# Reading a Minibinder Interface on Integration Host Factor

The target is integration host factor subunit beta from Verrucomicrobiota, a member of a family of DNA-bending proteins.

Target sequence: MPNITKRELAAQIADELNRNGRNLNQLDIVEILQVIVREVTRSLASGKHVMLRNFGVFHIHHSKAKIGRNPKDPAKIVPIPSRPVVKFRPGKELKESMANSNIRRLPVKRMSKSAKKSPAK

Starting binder: SSDTRIIEDMLLAAAALLIAARNRDKENARILFRYITGLAERSDGDNPIIRKLLRIARKIYEELENS

Predicted complex (target, then binder):
Amino acid sequence: MPNITKRELAAQIADELNRNGRNLNQLDIVEILQVIVREVTRSLASGKHVMLRNFGVFHIHHSKAKIGRNPKDPAKIVPIPSRPVVKFRPGKELKESMANSNIRRLPVKRMSKSAKKSPAK
Amino acid sequence: SSDTRIIEDMLLAAAALLIAARNRDKENARILFRYITGLAERSDGDNPIIRKLLRIARKIYEELENS
Repeated sequence: MPNITKRELAAQIADELNRNGRNLNQLDIVEILQVIVREVTRSLASGKHVMLRNFGVFHIHHSKAKIGRNPKDPAKIVPIPSRPVVKFRPGKELKESMANSNIRRLPVKRMSKSAKKSPAK
Repeated sequence: SSDTRIIEDMLLAAAALLIAARNRDKENARILFRYITGLAERSDGDNPIIRKLLRIARKIYEELENS
């Protein structure tokens, strides 16, 4: 299954953003996210799985089919078909990370401010 | 660099967050937003792309929570 292909695309985008993205505004980045969502959706529609390295799985969920009616002509039944809806299911590693940061252990551990590495060059 | 890997993961997680928001899935959105925040914390620098991704993720999450 070509999960690697979509991760490789994200890696190429990340590299380009890191090199050239300083001048992109937030709207530009939102558009990039929307492209990624479309590509994930396309891959799922073609029967491929999209996995994010133990992070989670994108999958298709079919919405409930139902029956609608035109308000102007209630006697006519308009079938509303089941539609594919992309959903994300978090994986084990992501769920475990959230459990370790719950209220009993304090909210998400603060960034290690004193762990500055200092390889500034 | 390590920032490139962080950006890659944030892009994928932010896309998942956008999907969760479109589906009105507040639980997954919360999980994804906290994950994105943790990724941003792993960055030691002031990478402007990482800051912009976090700001976008926060906006998506907050708009969902307020709806």

All structures and binding effects here are computed rather than measured, and may be mistaken.

The binder has 67 residues in three helices. Helix 1 lies along the target's A10, A14 and I36 and reaches its aromatic residues F55, F58 and F88. Helix 2 meets target F55, F88, P90, L94 and M98, while helix 3 faces the stretch from target L17 to V30.

Mutations are always in the binder. Each trial is built on and compared with the incumbent, the best design so far.

## Trial 1: R55→E

With R55→E in helix 3, the modelled interaction gets stronger. The arginine rests against target Q26, which the shorter, acidic glutamate only grazes. Binder K59 gains a hydrogen bond to that glutamine, and binder R34 trades contact with target M98 for a hydrogen bond to target S101. Removing a positive charge may suit this rather basic target, or may let K59 settle. The mutation enters the incumbent.

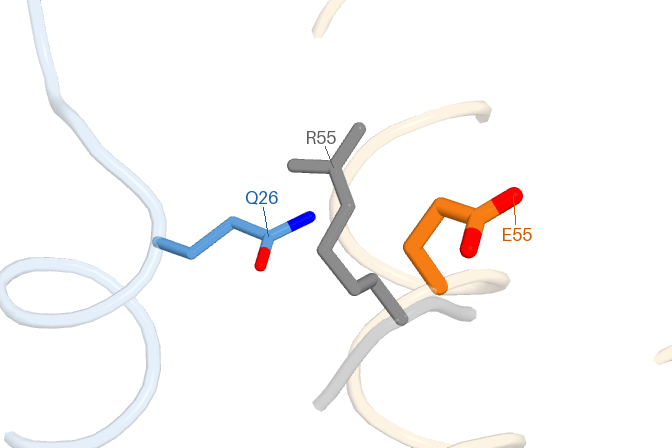
R55→E beside target Q26, with the old side chain gray, the new one orange and target residues blue. Each close-up shows one of several predicted models, with close polar atoms joined by dashes; the text follows the consensus of the predictions, so the two can differ.

## Trial 2: R34→M + L53→F

R34→M + L53→F gives a far poorer predicted binder. In helix 2, methionine gives up the hydrogen bond to target S101 and touches target M98 and I103. In helix 3, phenylalanine keeps the leucine's contact with target I29 and adds L17. However, binder E8 and D9 lose their salt bridges to target R7, and binder K52 loses its bond to the target R22 backbone. New nonpolar contacts may not repay these losses, though neither mutation can be blamed individually.

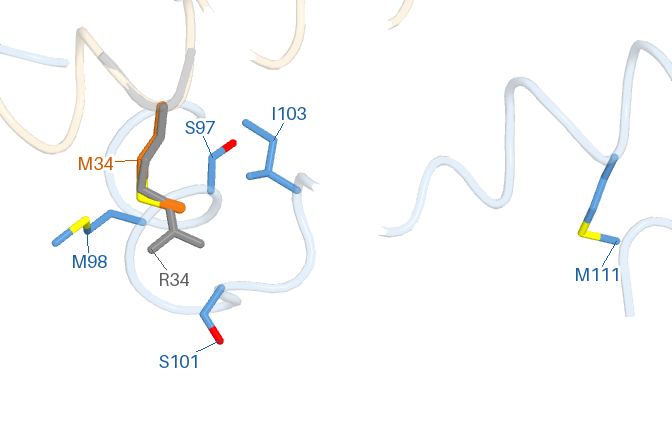
R34→M with target S97, M98, S101, I103 and M111.

## Trial 3: A15→S + K52→E

The calculation strongly disfavors A15→S + K52→E and finds no reliable binding arrangement. In the incumbent, A15 of helix 1 sits against target I36, a greasy neighbor for a hydroxyl. K52 of helix 3 lies against target I29 and donates hydrogen bonds to the backbone of target R22 and L24, which glutamate cannot do. Either change could be responsible.

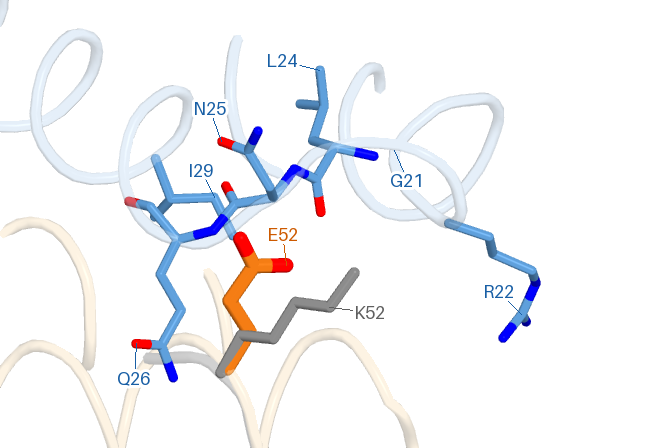
K52→E, overlaid on the earlier pose, with target G21, R22, L24, N25, Q26 and I29.

## Trial 4: E8→M

E8→M makes the modelled interaction much weaker. This helix 1 glutamate forms a salt bridge with target R7 and touches target A10 and A11; methionine retains only A10. Binder D9 also loses its bridge to R7, and binder T4 leaves target A14. An acid here probably helps position the start of the helix against a positive patch.

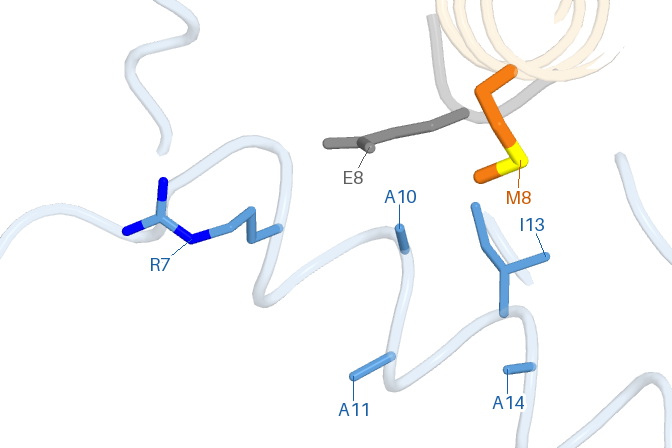
E8→M with target R7, A10, A11, I13 and A14.

## Trial 5: R34→V

R34→V leaves predicted binding essentially unchanged. Valine replaces the arginine's hydrogen bond to target S101 with a nonpolar contact to target M98. That bond therefore seems dispensable. The incumbent keeps its arginine.

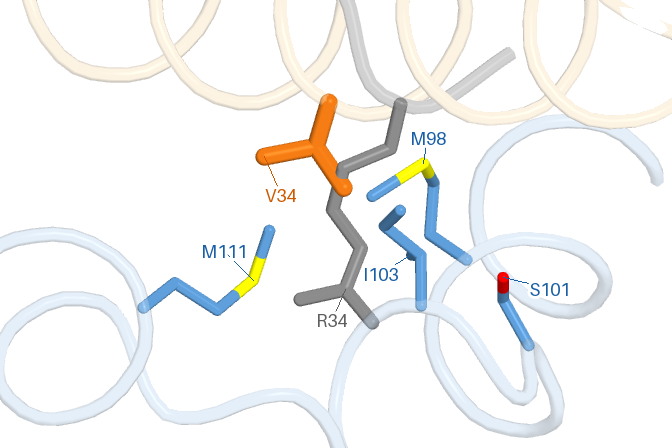
R34→V with target M98, S101, I103 and M111.

## Trial 6: L32→K

L32→K is heavily disfavored by the calculation, and the complex cannot be modelled with confidence. The helix 2 leucine nestles against target F55 and F88. Lysine would bring a charge to these rings, probably at a high cost in lost hydration.

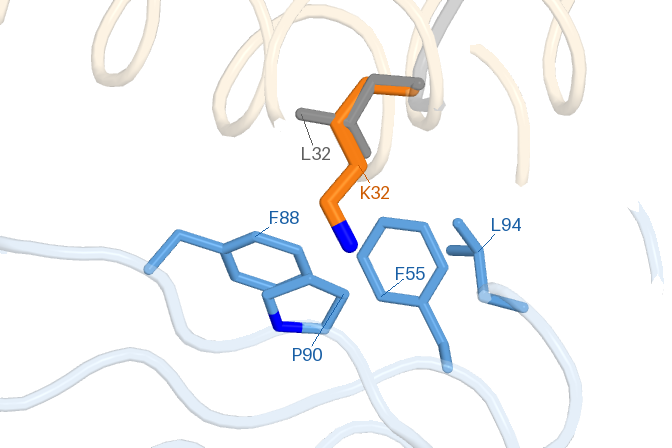
L32→K, overlaid on the earlier pose, with target F55, F88, P90 and L94.

## Trial 7: L32→M

L32→M yields a much poorer predicted binder, again without a dependable pose. Methionine is hydrophobic, but unbranched and more flexible than leucine. Taken with the lysine result, this suggests that target F55 and F88 select for shape as well as nonpolar character.

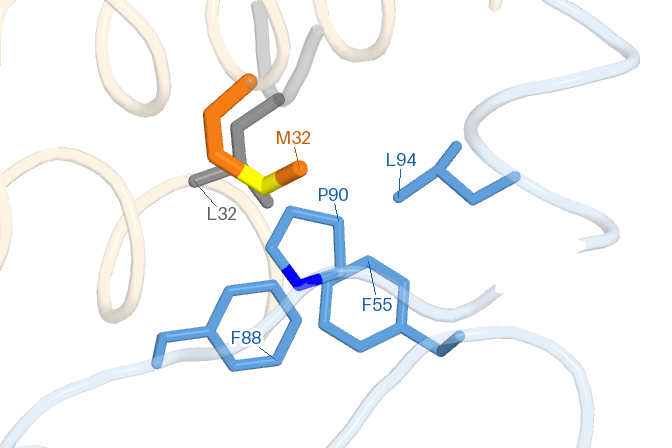
L32→M with target F55, F88, P90 and L94.

## Trial 8: R34→D + K52→D

Under R34→D + K52→D, the modelled interaction weakens sharply. D34 loses the bond to target S101 and merely brushes target M98 and I103. D52 touches target Q26 but abandons the backbone bonds to target R22 and L24, while binder T4 and I7 also lose contacts. Both variants with an acid at position 52 fare badly, which points toward the lysine, but each carries a second mutation.

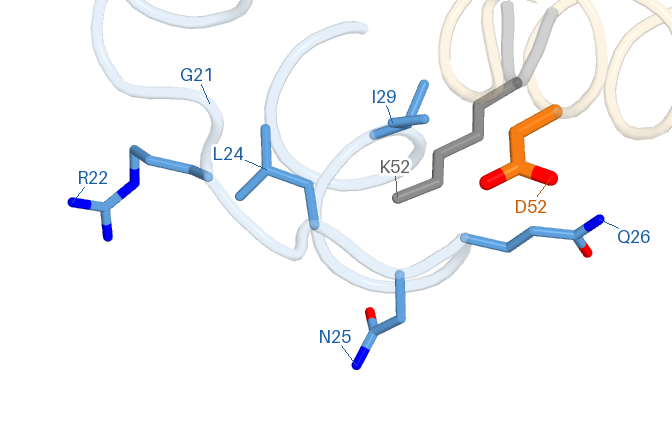
K52→D with target G21, R22, L24, N25, Q26 and I29.

## Trial 9: R30→Q

The calculation strongly disfavors R30→Q, leaving the binder's placement uncertain. In the incumbent, this helix 2 arginine leans on target M98. Glutamine is shorter and neutral, but so modest a contact does not explain so large an effect.

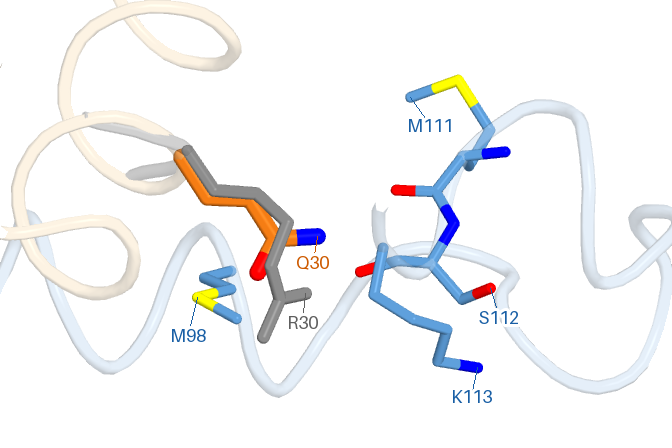
R30→Q, overlaid on the earlier pose, with target M98, M111, S112 and K113.

## Trial 10: L12→E

L12→E produces a far poorer predicted binder with no convincing docking. The helix 1 leucine fits against target R7, A10 and L52. Although the arginine might seem to invite an acid, A10 and L52 offer nonpolar surface, where a carboxylate is probably costly to bury.

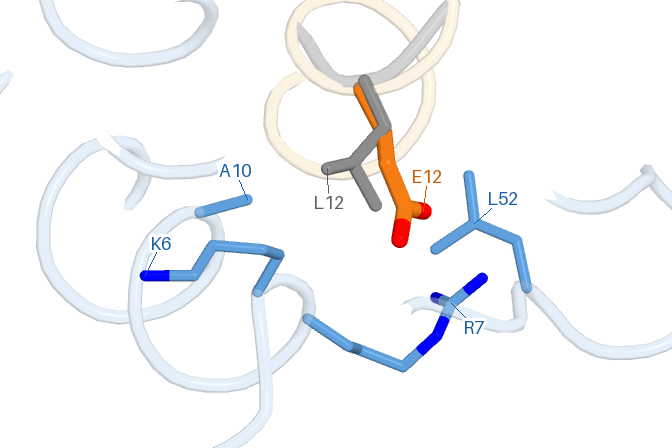
L12→E, overlaid on the earlier pose, with target K6, R7, A10 and L52.

## Trial 11: L11→Y

With L11→Y, the modelled interaction becomes much weaker and no trustworthy pose emerges. L11 projects from helix 1 into an aliphatic pocket lined by target I13, A14, L17 and I36. Tyrosine's rigid ring and hydroxyl are plausibly too bulky and polar for it.

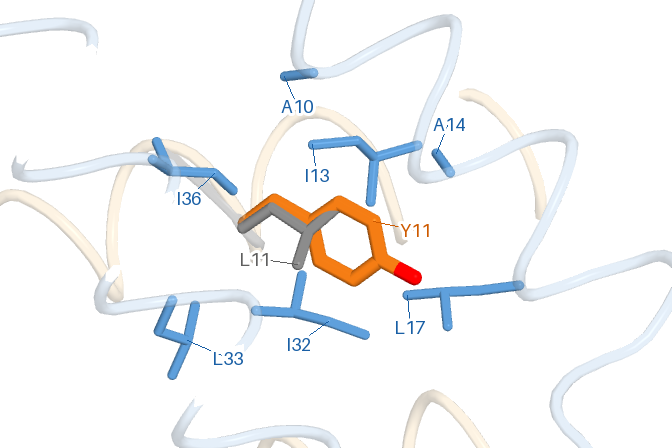
L11→Y, overlaid on the earlier pose, with target A10, I13, A14, L17, I32, L33 and I36.

## Trial 12: A16→G

A16→G is strongly disfavored by the calculation, which cannot place the binder reliably. The alanine's methyl group meets target F55, F58 and F88. Glycine removes that group and is also a poor helix former, so it may both leave a cavity and loosen helix 1.

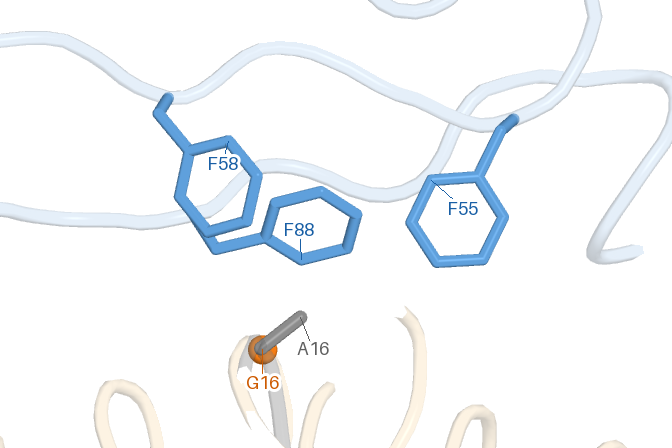
A16→G with target F55, F58 and F88.

## Trial 13: I31→F

I31→F makes a better predicted binder. In the incumbent, this helix 2 isoleucine touches target L94 and M98. Phenylalanine keeps those contacts and extends to target P90 and K95, while binder R34 shifts from target S101 back to M98. The broad ring probably covers this largely nonpolar surface more fully. F31 joins E55 in the incumbent.

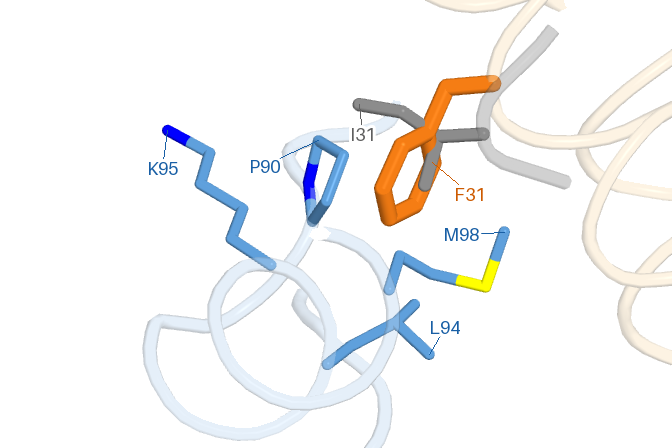
I31→F with target P90, L94, K95 and M98.

## Trial 14: N28→Q

The modelled interaction holds about steady with N28→Q. Both amides, at this position in helix 2, hydrogen-bond to the backbone of target F88; the longer glutamine lies against F88 instead of target P90. Preserving the bond may be what allows the swap. The incumbent retains asparagine.

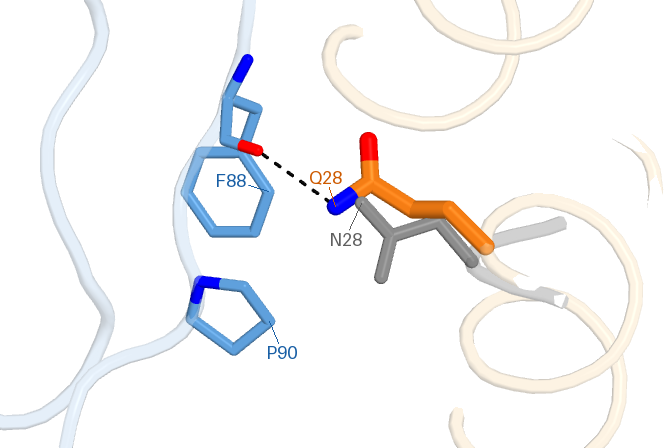
N28→Q with target F88 and P90.

## Trial 15: I56→M

I56→M weakens the modelled interaction greatly. The helix 3 isoleucine sits against target Q26, I29 and V30. Methionine leaves Q26 and reaches target L33, and the whole pose shifts: binder S1 loses a hydrogen bond to target N18, and binder T4 leaves target A14 and D15. The longer side chain may fit only by displacing the rest of the binder.

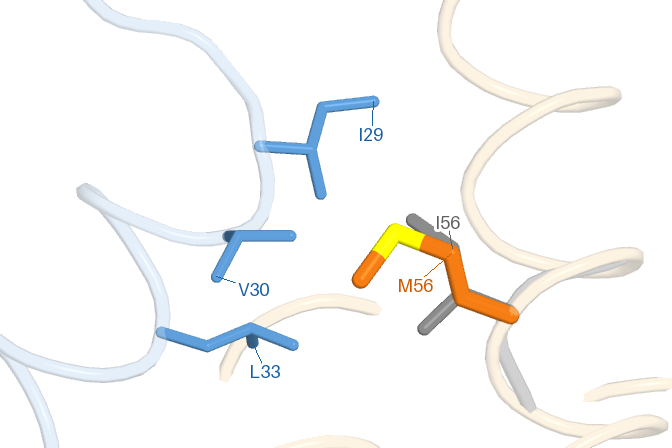
I56→M with target I29, V30 and L33, the old binder overlaid on the new pose.

## Trial 16: L12→R + R34→K

L12→R + R34→K gives a much poorer predicted binder, with no credible bound arrangement. L12 now contacts target K6, L9, A10, L52 and F55, so arginine would put a charge on nonpolar surface beside a lysine. R34, which touches target M98, changes conservatively. Since position 12 also rejects glutamate and position 34 accepts valine, L12→R is the likelier cause, though it is not tested alone.

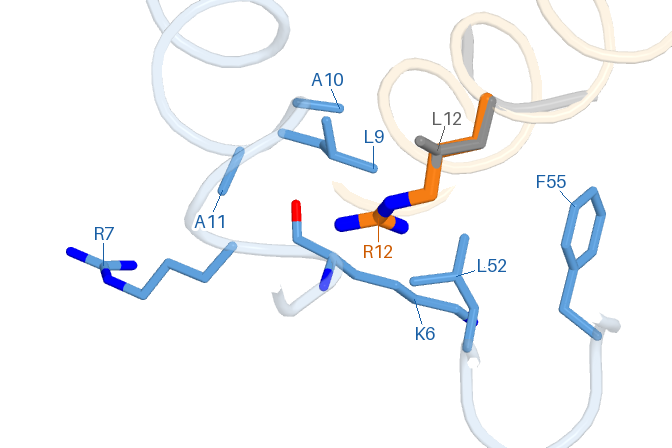
L12→R, overlaid on the earlier pose, with target K6, R7, L9, A10, A11, L52 and F55.

## Trial 17: A14→S + G38→L

The calculation favors A14→S + G38→L. In helix 1, serine keeps the alanine's contact with target L33. In helix 2, glycine has no steady target contact, and leucine only skims target M98 and S101. Binder L53 loses contact with target I29. These contacts explain little; replacing glycine may stabilize the helix, but neither mutation can be credited separately. Both enter the incumbent.

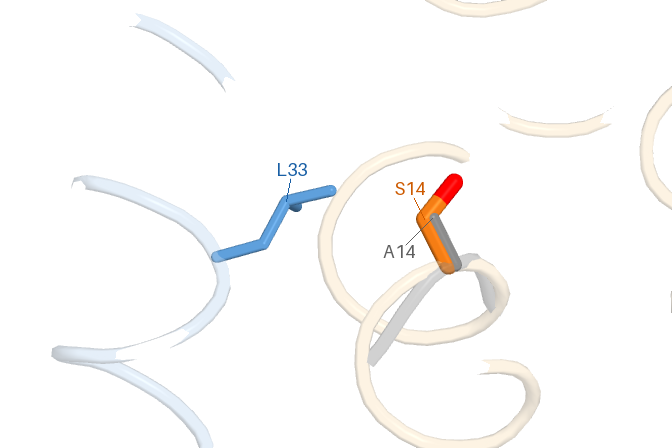
A14→S beside target L33.

## The resulting design

The best design overall carries A14→S + I31→F + G38→L + R55→E. It is a far better predicted binder than the start, and its interface is modelled with confidence.

Final binder: SSDTRIIEDMLLASAALLIAARNRDKENARFLFRYITLLAERSDGDNPIIRKLLEIARKIYEELENS

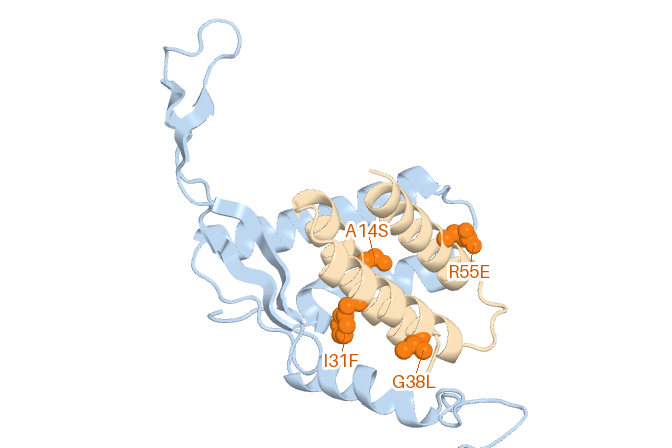
The final complex, with the target pale blue, the binder pale orange and side chains that differ from the start as orange spheres.

## What this target wants

The predictions favor a closely fitted hydrophobic center. That means leucine at binder 11 for the pocket around target I13 and I36, leucine at 12 against target A10 and L52, and alanine at 16 and leucine at 32 against the target's phenylalanines. They prefer isoleucine at binder 56 beside target I29 and V30, and phenylalanine at 31 across target P90, L94, K95 and M98.

Around this center, the predictions favor glutamate at binder 8 near the target's basic K6 and R7, although its salt bridge is absent from the final model. They also favor glutamate at 55, arginine at 30 and, less certainly, lysine at 52 for the backbone of target R22 and L24. Either amide serves at binder 28, and 34 accepts valine. Binder S14 and L38 are supported only as a pair.

The changes to avoid, by these predictions, are charges at binder 12 or 32, tyrosine at 11, glycine at 16, and methionine in place of the branched side chains at 32 and 56.